Designing a nanobody against ribosomal RNA small subunit methyltransferase E

The surface this nanobody covers lies toward the C-terminal end of ribosomal RNA small subunit methyltransferase E from Bacillaceae, where helices, strands and loops bring hydrophobic and charged side chains together. All structures and binding outcomes here are computational estimates, and none has been measured.

The target, possibly a single domain of the protein: MQRYFISEDLWNLEDKEVLILDEDFHHVVNVMRKKSGSHFICCHPSEQSYLVEVAEINTDEQTVKCRIIEQLDENKELPVHVTLAQGLPKGDKLDLIVQKATELGIREFVPLKMDRSIVKWDDKKSKKKLQRLKKIAKEASEQSHRQSVPTITNLETVQSLLNRETFDKILIASEYEAKGENHATESFSELLAGIEANDRILVMIGPEGGISEAELQDSILKQAVPIRLGPRILRTETAPMYVLSILSFYLEEWR

The starting nanobody: QVQLQESGGGLVQAGGSLRLSCAASGHTLSSYVIGWFRQAPGKEREFVGAINARYGVTSYADSVKDRFTISRDNAKNTVYLEMNNLKPEDTAVYYCAALKRLDDSGYYSDDKAYWGQGTQVTVSS

Predicted structure:
Amino acid sequence: MQRYFISEDLWNLEDKEVLILDEDFHHVVNVMRKKSGSHFICCHPSEQSYLVEVAEINTDEQTVKCRIIEQLDENKELPVHVTLAQGLPKGDKLDLIVQKATELGIREFVPLKMDRSIVKWDDKKSKKKLQRLKKIAKEASEQSHRQSVPTITNLETVQSLLNRETFDKILIASEYEAKGENHATESFSELLAGIEANDRILVMIGPEGGISEAELQDSILKQAVPIRLGPRILRTETAPMYVLSILSFYLEEWR
Amino acid sequence: QVQLQESGGGLVQAGGSLRLSCAASGHTLSSYVIGWFRQAPGKEREFVGAINARYGVTSYADSVKDRFTISRDNAKNTVYLEMNNLKPEDTAVYYCAALKRLDDSGYYSDDKAYWGQGTQVTVSS
């Protein structure tokens, strides 16, 4: 069944109504050819999903008025809040990363300006790139039947991100070599065992050139945990899929 | 909760050395970043340096960089502040704090820090 993410100002939960506009109007009416009495799903920004029925199509104003039939009892979201922060990669890899990370349940995506990123974004390029990534995230959320669309932030730095003070766990995909009595790179399995419901988890992935020594040390002093992603070298676009797949499997199937 | 006790303070002549200890009980230090702070009379508490006890990564304030060294002994659940080439301006009460996270404004968060009682360091000219 088709699924639409509708902004809060278009809901009237008291009157059991929701309004469909703009691109969603076009998709409902012209692409899917829905009519009065048709059913589909609308997702509220609170992550509540509702079965709705088309009550009225106004082609002059290009609106669809829907009646809320019932609130769906579904649980399609991870039991934690995952932020994926990705060092800017070469080419169009971000499109793939955002699409697949959305399918795997991230709540937030942060493009990172990192020391070893070759790619630079100016203000104009950033706006165009972010607009495209937001569309990719919305379409991936619809197709994977998510209850929400992940947020795509503006370009950030590692320092800006770590200074948010909003994360309960910070994972950084980099090996840390032990010295003397120092602890080596953390076992991913031990970290997984410590995850609690509603934890806010940051996953930080470097660009092709990796995470710099300074970035890694700063992260560790902010209590980031360096994790090893298996015994083989993973490409920068593969690394987030590995981490998110393990989080999804562990939290949704194993436990 | 973690409990911290500083020791090793005292009187020392300028150019001398002193080693402070921060012993922890109740929890292992590996769960924390351990910060050293100091407060001179009539001044605000200032950051000296920190160590992630699990990974051994350290950071220092510019004023003490190259003179102070932070280390730890996991078997004794203790962090050390080794102070060399001491100056009269290093005179202060020194505190250790167990921090779950440093912030961008001062390397500590008051609502998430466990403080020791402090130890006096006096550097005479």
């Amino acid at each position: 069944m088709q699924r639409y993410f509708i902004s809060e100002d278009l809901w009237n939960l008291e009157d059991k109504e929701v309004l469909i506009l703009d691109e969603d109007f076009h998709h409902v009416v012209n692409v899917m050819r829905k009519k009065s009495g048709s059913h589909f799903i609308c997702c509220h920004p609170s992550e509540q999903s509702y079965l709705v029925e088309v009550a009225e199509i106004n082609t002059d104003e290009q609106t669809v008025k829907c009646r809320i039939i019932e609130q769906l009892d579904e649980n399609k979201e991870l039991p934690v809040h995952v932020t994926l922060a990705q060092g800017l990669p070469k080419g169009d890899k971000l499109d793939l990363i955002v699409q697949k990370a959305t399918e795997l349940g991230i709540r937030e995506f942060v493009p990172l300006k990192m020391d070893r990123s070759i790619v630079k974004w100016d203000d104009k390029k950033s706006k165009k790139k972010l607009q495209r990534l937001k569309k990719i995230a919305k379409e991936a959320s619809e197709q994977s039947h998510r209850q929400s669309v992940p947020t795509i932030t503006n370009l950030e730095t590692v320092q800006s991100l770590l200074n948010r003070e909003t994360f309960d766990k910070i994972l950084i995909a980099s090996e840390y070599e032990a010295k003397g009595e120092n602890h080596a790179t953390e076992s991913f399995s031990e970290l997984l065992a410590g995850i609690e419901a509603n934890d806010r988890i940051l996953v930080m992935i470097g660009p092709e050139g990796g995470i710099s020594e300074a970035e890694l040390q700063d992260s560790i002093l902010k209590q980031a945990v360096p994790i090893r992603l298996g015994p083989r070298i993973l490409r920068t676009e593969t690394a987030p899929m590995y981490v998110l797949s393990i989080l999804s499997f562990y939290l949704e199937e194993w436990r | 909760q973690v409990q911290l006790q500083e020791s090793g303070g005292g009187l020392v002549q300028a150019g001398g050395s002193l080693r402070l200890s921060c012993a922890a009980s109740g929890h292992t230090l590996s769960s924390y970043v351990i910060g050293w702070f100091r407060q001179a009379p009539g001044k605000e508490r200032e950051f000296v340096g920190a160590i992630n006890a699990r990974y051994g990564v350290t950071s220092y304030a510019d004023s003490v960089k190259d003179r102070f060294t932070i280390s730890r002994d996991n078997a004794k659940n203790t962090v050390y502040l080794e102070m060399n080439n001491l100056k009269p301006e290093d005179t202060a009460v020194y505190y250790c704090a167990a921090l779950k996270r440093l912030d961008d404004s001062g390397y500590y968060s008051d609502d998430k820090a466990y403080w020791g009682q402090g130890t006096q360091v006096t550097v005479s000219s």

Numbering runs sequentially along each chain, with no antibody scheme. Each mutant is made from, and compared with, the current lead, which at first is the starting nanobody.

What do Y55L and K100L do together? Binder Y55, in CDR2, rests against target Y176, H183, I220 and P226 and hydrogen-bonds to E186, Y176 and N182. In CDR3, the backbone of K100 bonds to target Q223.

Result: The mutant is predicted to bind far worse and cannot be placed reliably. Leucine probably cannot fill the space of the tyrosine ring, though K100L may contribute.

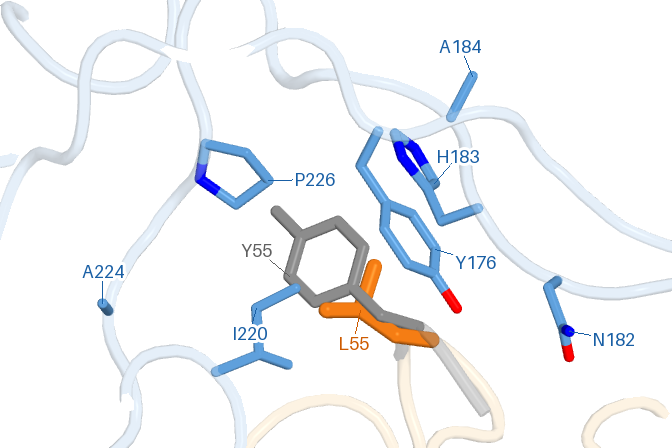
Y55L near target Y176, H183, I220 and P226, with the old side chain gray, the new one orange and target residues blue. The close-ups each come from a single predicted structure, whose polar contacts are dashed; the discussion ignores those that don't recur across predictions.

Does S30I matter, given that this CDR1 serine has no lasting contact with the target?

Result: It is computed to be unfavorable. Isoleucine makes no steady contact either, but binder R54 loses its backbone bond and packing with target H183, and binder Y55 its backbone bond to target Y176. The effect seems indirect.

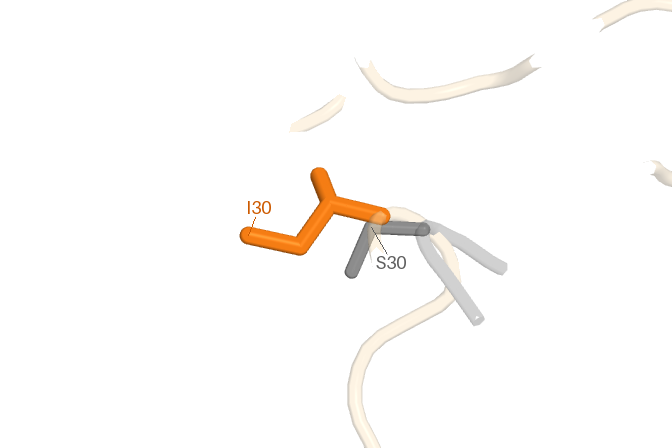
S30I, with no target residue close enough to draw.

How does the pair A50S and L102T fare? Binder A50, in CDR2, grazes target L221, while L102, in CDR3, brushes L221 and K222.

Result: This is a much poorer predicted binder, with no dependable pose. Both replacements put a hydroxyl near a hydrophobic leucine, which may be costly, but their effects cannot be separated.

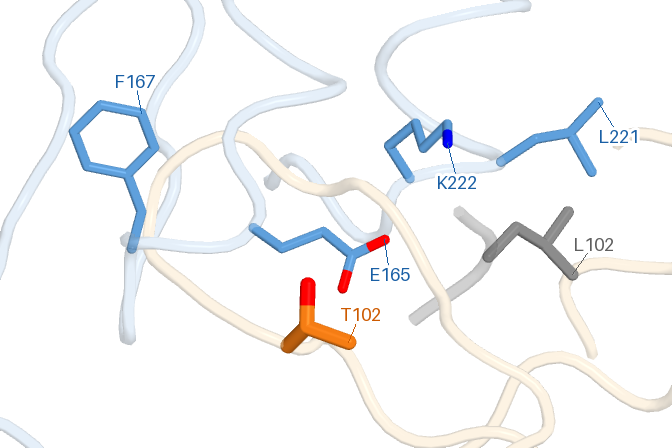
L102T near target E165, F167, L221 and K222.

What if R54Y is combined with L102F? Binder R54, in CDR2, forms a salt bridge with target E186 and both packs against and hydrogen-bonds to H183. L102 lightly contacts target L221 and K222.

Result: Predicted binding is far worse, and the docking becomes uncertain. Tyrosine cannot keep the salt bridge, and phenylalanine may fit poorly in CDR3.

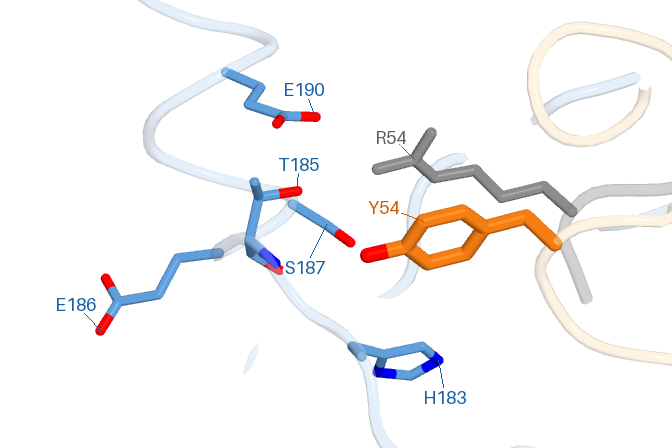
R54Y near target H183, E186, S187 and E190.

What about R54L with R101H? R54 engages target H183 and E186, while binder R101, in CDR3, skims target E165, T166, F167, K222 and Q223.

Result: The pair is predicted to be severely damaging, leaving no trustworthy pose. Removing these arginines plausibly weakens attraction to the nearby target acids, though neither is tested alone.

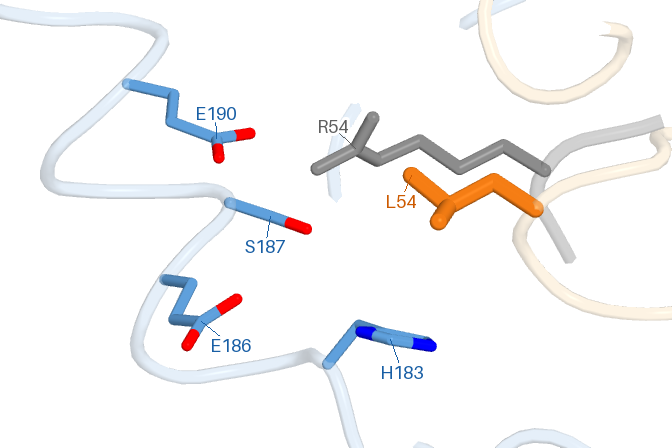
R54L near target H183, E186, S187 and E190.

What follows from D103G, at a CDR3 aspartate that only brushes target N163 and K222?

Result: The mutant is predicted to bind better and becomes the current lead. Glycine has no steady contact itself, but binder L102 gains a backbone-to-backbone bond with target L221, binder R101 settles against target T166, and binder N52 bonds to target Q223. Glycine's flexibility probably lets the loop lie closer.

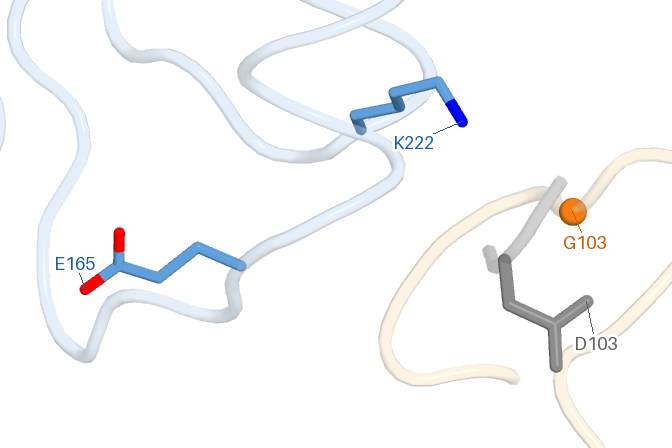
D103G near target E165 and K222.

What is the effect of L99A, which shortens a CDR3 leucine in marginal contact with target Q223?

Result: It is computed to be highly unfavorable, and no convincing pose remains. So light a contact does not explain this; the leucine may support the shape of CDR3.

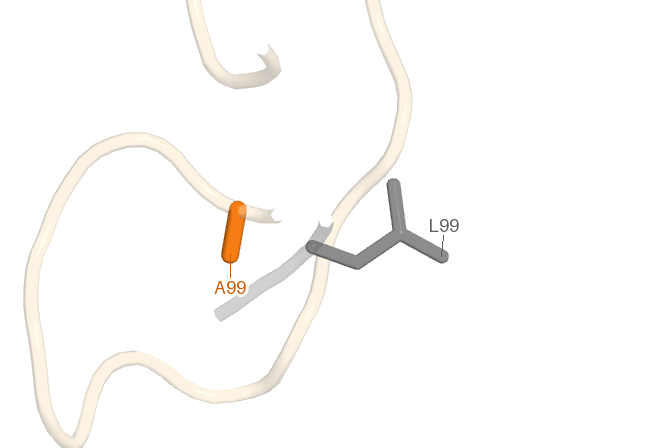
L99A, with no target residue close enough to draw.

How do N52H and L102P compare with the current lead? Binder N52, in CDR2, lies against target I220 and bonds to its backbone and to Q223. L102 leans on target L221, with a bond between their backbones.

Result: The mutant is a better predicted binder, and both replacements are carried forward. The pose shifts: H52 keeps the I220 packing without the bonds, and P102 sits against target D168, K169 and I170. Binder R101 gains a salt bridge to target D168, while binder V33 gains a backbone bond and L99 gains packing, both with target Q223. Binder S31 and Y55 give up hydrogen bonds. Proline may hold CDR3 in a useful bend, but the credit belongs to the pair.

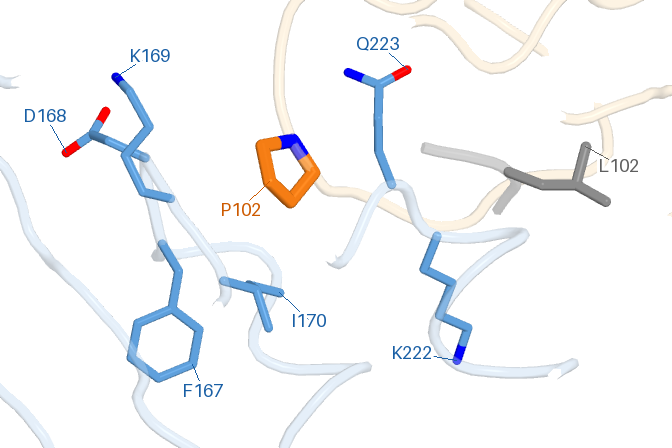
L102P near target D168, K169, I170 and K222.

What happens with Y55V and D104Q? Y55 now lies against target Y176, I220 and P226, and binder D104, in CDR3, grazes target E165 and K222.

Result: The mutant is predicted to bind much worse and has no reliable placement. As with leucine, a smaller aliphatic residue at 55 may leave the ring's niche underfilled, although D104Q could share the blame.

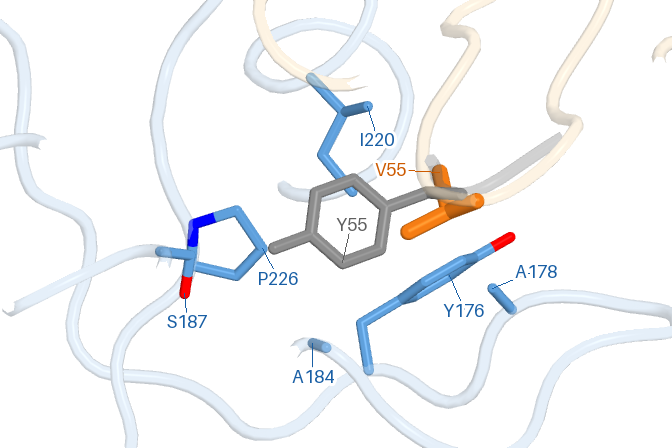
Y55V near target Y176, A178, I220 and P226.

What do H52P and G103D bring? Binder H52 rests on target I220, and G103 now shares a backbone hydrogen bond with target K222.

Result: They are computed to be strongly unfavorable, and the pose is unresolved. Proline may distort CDR2, and restoring aspartate presumably undoes the benefit of glycine.

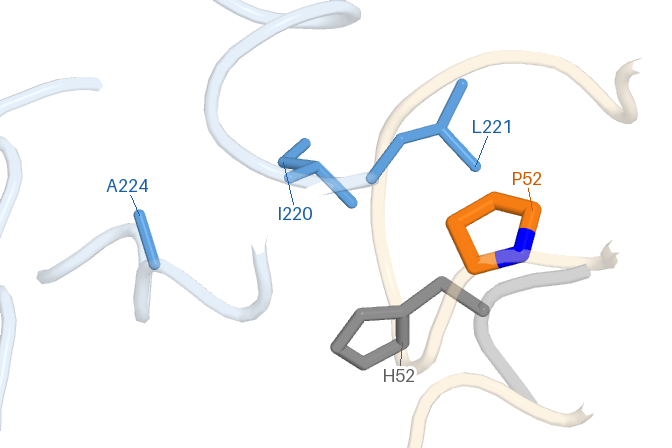
H52P near target I220, L221 and A224.

How does Y32I with R54E turn out? Binder Y32, in CDR1, just reaches target Q223, and R54 now bonds to the backbone of target A184 and T185.

Result: Predicted binding is worse. In a shifted pose, I32 still grazes Q223 and E54 bonds to target H183. Binder P102 leaves target K169, and binder K112 loses a salt bridge to target E165. An acid at 54 may be unwelcome near target E186 and E190, though Y32I is also in play.

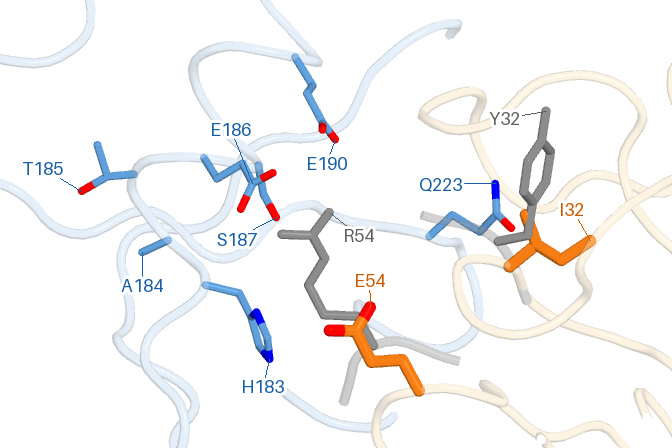
R54E and Y32I near target H183, E186, E190 and Q223.

What comes of Y32G with V57Y? Y32 brushes target Q223, while binder V57, in CDR2, nestles among target Y176, Q217, I220 and L221.

Result: This is a far poorer predicted binder. G32 still skims Q223, but Y57 loses Y176 and the pose moves. Binder R101 trades its salt bridge with target D168 for one with E196, bonds to the G194 backbone and approaches the like-charged K169. Binder P102 slips off target D168 and K169. Tyrosine may be too bulky for the valine's site, or glycine may loosen CDR1.

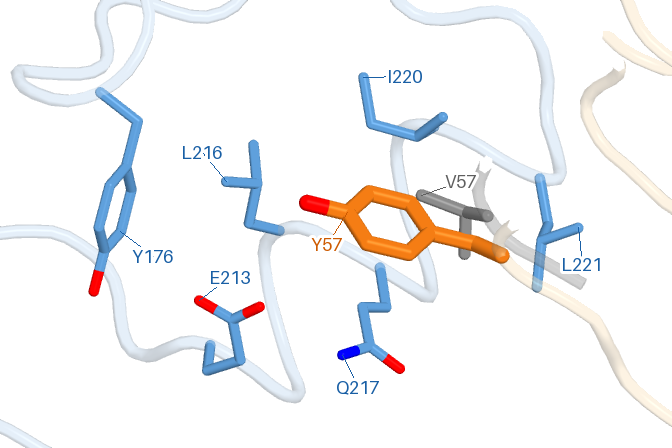
V57Y near target Y176, Q217, I220 and L221.

What if P102L accompanies G103N? Binder P102 sits against target D168, K169 and I170, and G103 bonds to the backbone of target K222.

Result: The mutant is predicted to bind worse. L102 returns to target L221, and N103 only grazes target E165 and K222. Binder S31, H52 and Y55 gain hydrogen bonds, but the R101 bridge to target D168 goes, as do the V33 bond and L99 packing with target Q223. Proline and glycine together seem to set the preferred path of CDR3.

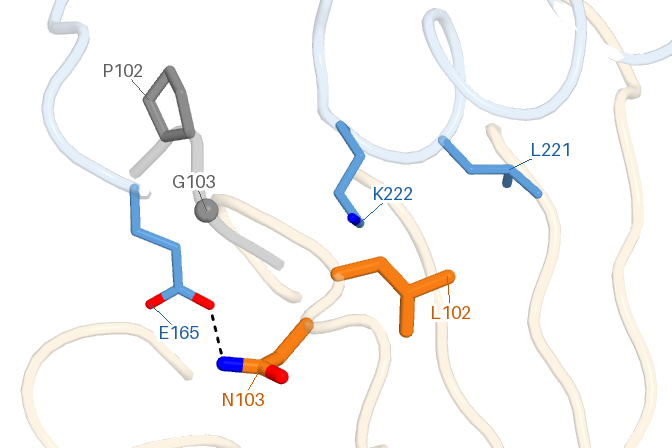
P102L and G103N near target E165, L221 and K222.

How do the neighboring replacements R54S and Y55F fare? R54 bonds to the backbone of target A184 and T185, and Y55 contacts target Y176, I220 and P226.

Result: They are predicted to be very damaging, with no credible pose. Phenylalanine keeps the ring, so the lost arginine, the lost tyrosine hydroxyl or both may be responsible.

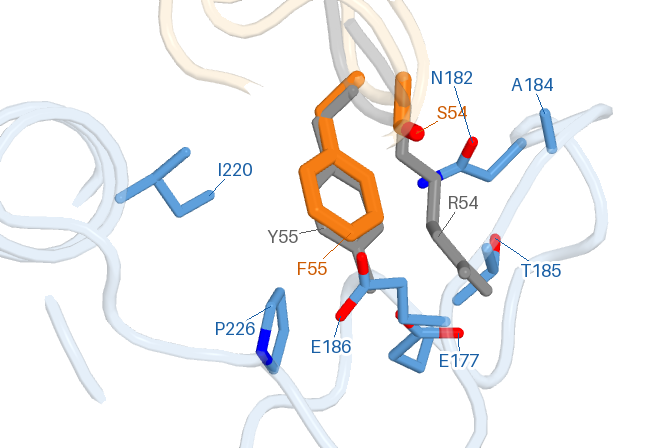
R54S and Y55F near target A184, T185, I220 and P226.

What does S30I do in the current lead when joined by G106I? Neither binder S30 nor G106, in CDR3, contacts the target steadily.

Result: The pair is predicted to be advantageous and makes the new lead. Neither isoleucine holds a steady contact, though binder Y55 gains a hydrogen bond to target S187. The contacts do not explain the gain well. Since S30I alone was unfavorable in the starting nanobody, either G106I or the changed background may make the difference.

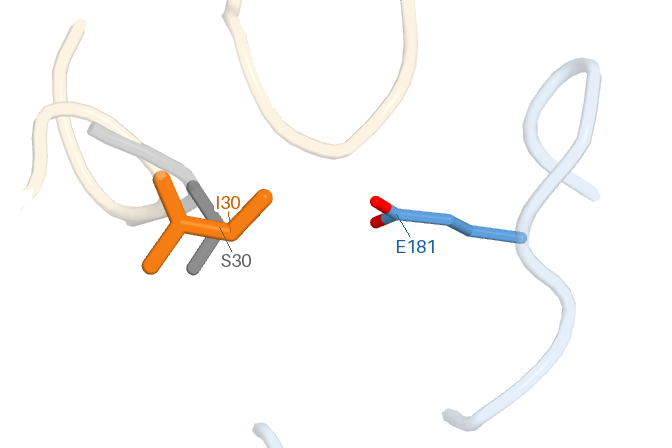
S30I near target E181.

What is the outcome of S31D with Y55W? Binder S31, in CDR1, brushes target Q223. Y55 lies against target Y176, A178, I220 and P226 and bonds to S187.

Result: The pair is predicted to be tolerated, with binding about unchanged, and the current lead stays. W55 keeps the same packing and exchanges the S187 bond for a backbone bond with target K179. D31 sits near the like-charged target E186. A larger ring evidently fits, though a gain from one replacement could mask a cost from the other.

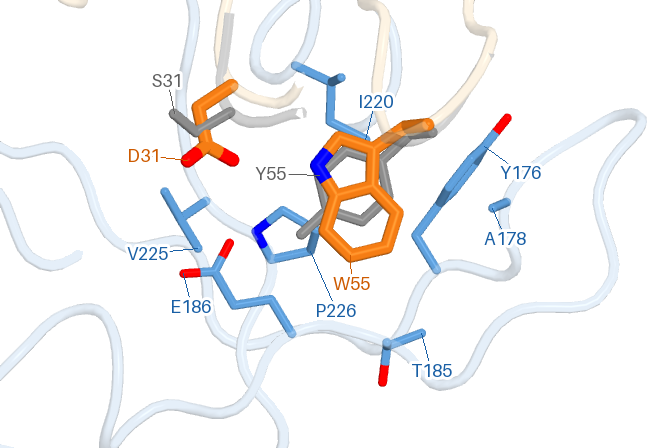
Y55W and S31D near target Y176, A178, E186, I220 and P226.

What does L99Y do, where binder L99 both presses against target Q223 and bonds to it through the backbone?

Result: It is computed to be unfavorable. Y99 keeps the bond but loses the packing. Binder S31, H52 and K100 gain bonds to Q223, yet V33 loses its own, and R101 loses the bridge to target D168. With alanine also unfavorable, leucine's size and shape seem to suit this position.

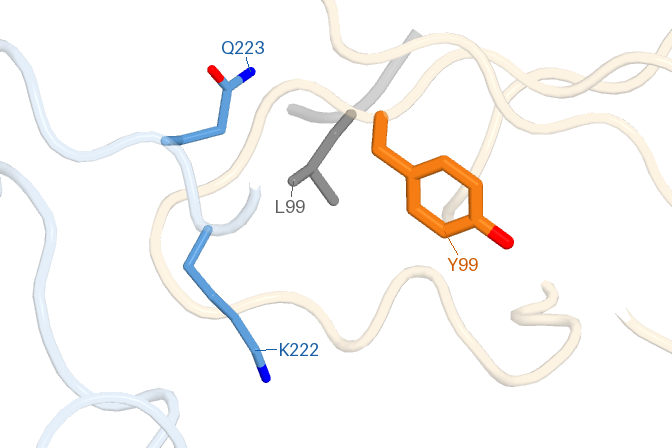
L99Y near target K222 and Q223.

The best design overall carries S30I, N52H, L102P, D103G and G106I. It has a confidently modelled interface and is predicted to bind far better than the start.

Its sequence: QVQLQESGGGLVQAGGSLRLSCAASGHTLISYVIGWFRQAPGKEREFVGAIHARYGVTSYADSVKDRFTISRDNAKNTVYLEMNNLKPEDTAVYYCAALKRPGDSIYYSDDKAYWGQGTQVTVSS

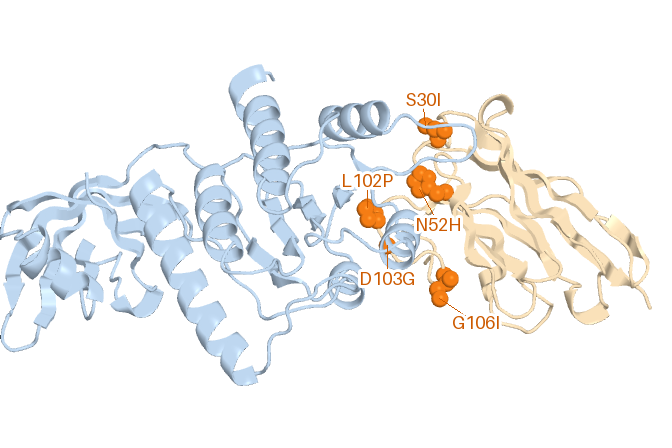
The final complex, with the target pale blue, the binder pale orange and side chains that differ from the start as orange spheres.

The predictions favor a binder that covers target Y176, I220, L221 and P226 with CDR2: a large aromatic at 55 (tyrosine, or perhaps tryptophan), a compact valine at 57, and histidine at 52 against I220. They favor arginine at 54, beside target S187 and E190. These preferences come from paired replacements and are therefore tentative.

Along CDR3, the best-isolated preferences are leucine at 99, which joins binder V33 in holding target Q223, and glycine at 103, whose backbone meets target K222. Proline at 102 suits target D168 and I170, while binder R101 and K112 pair with target D168 and E165. The models disfavor alanine or tyrosine at 99 and aspartate at 103, along with combinations that put small aliphatic residues at 55, a bulky ring at 57 or proline at 52, or that remove the arginine at 54.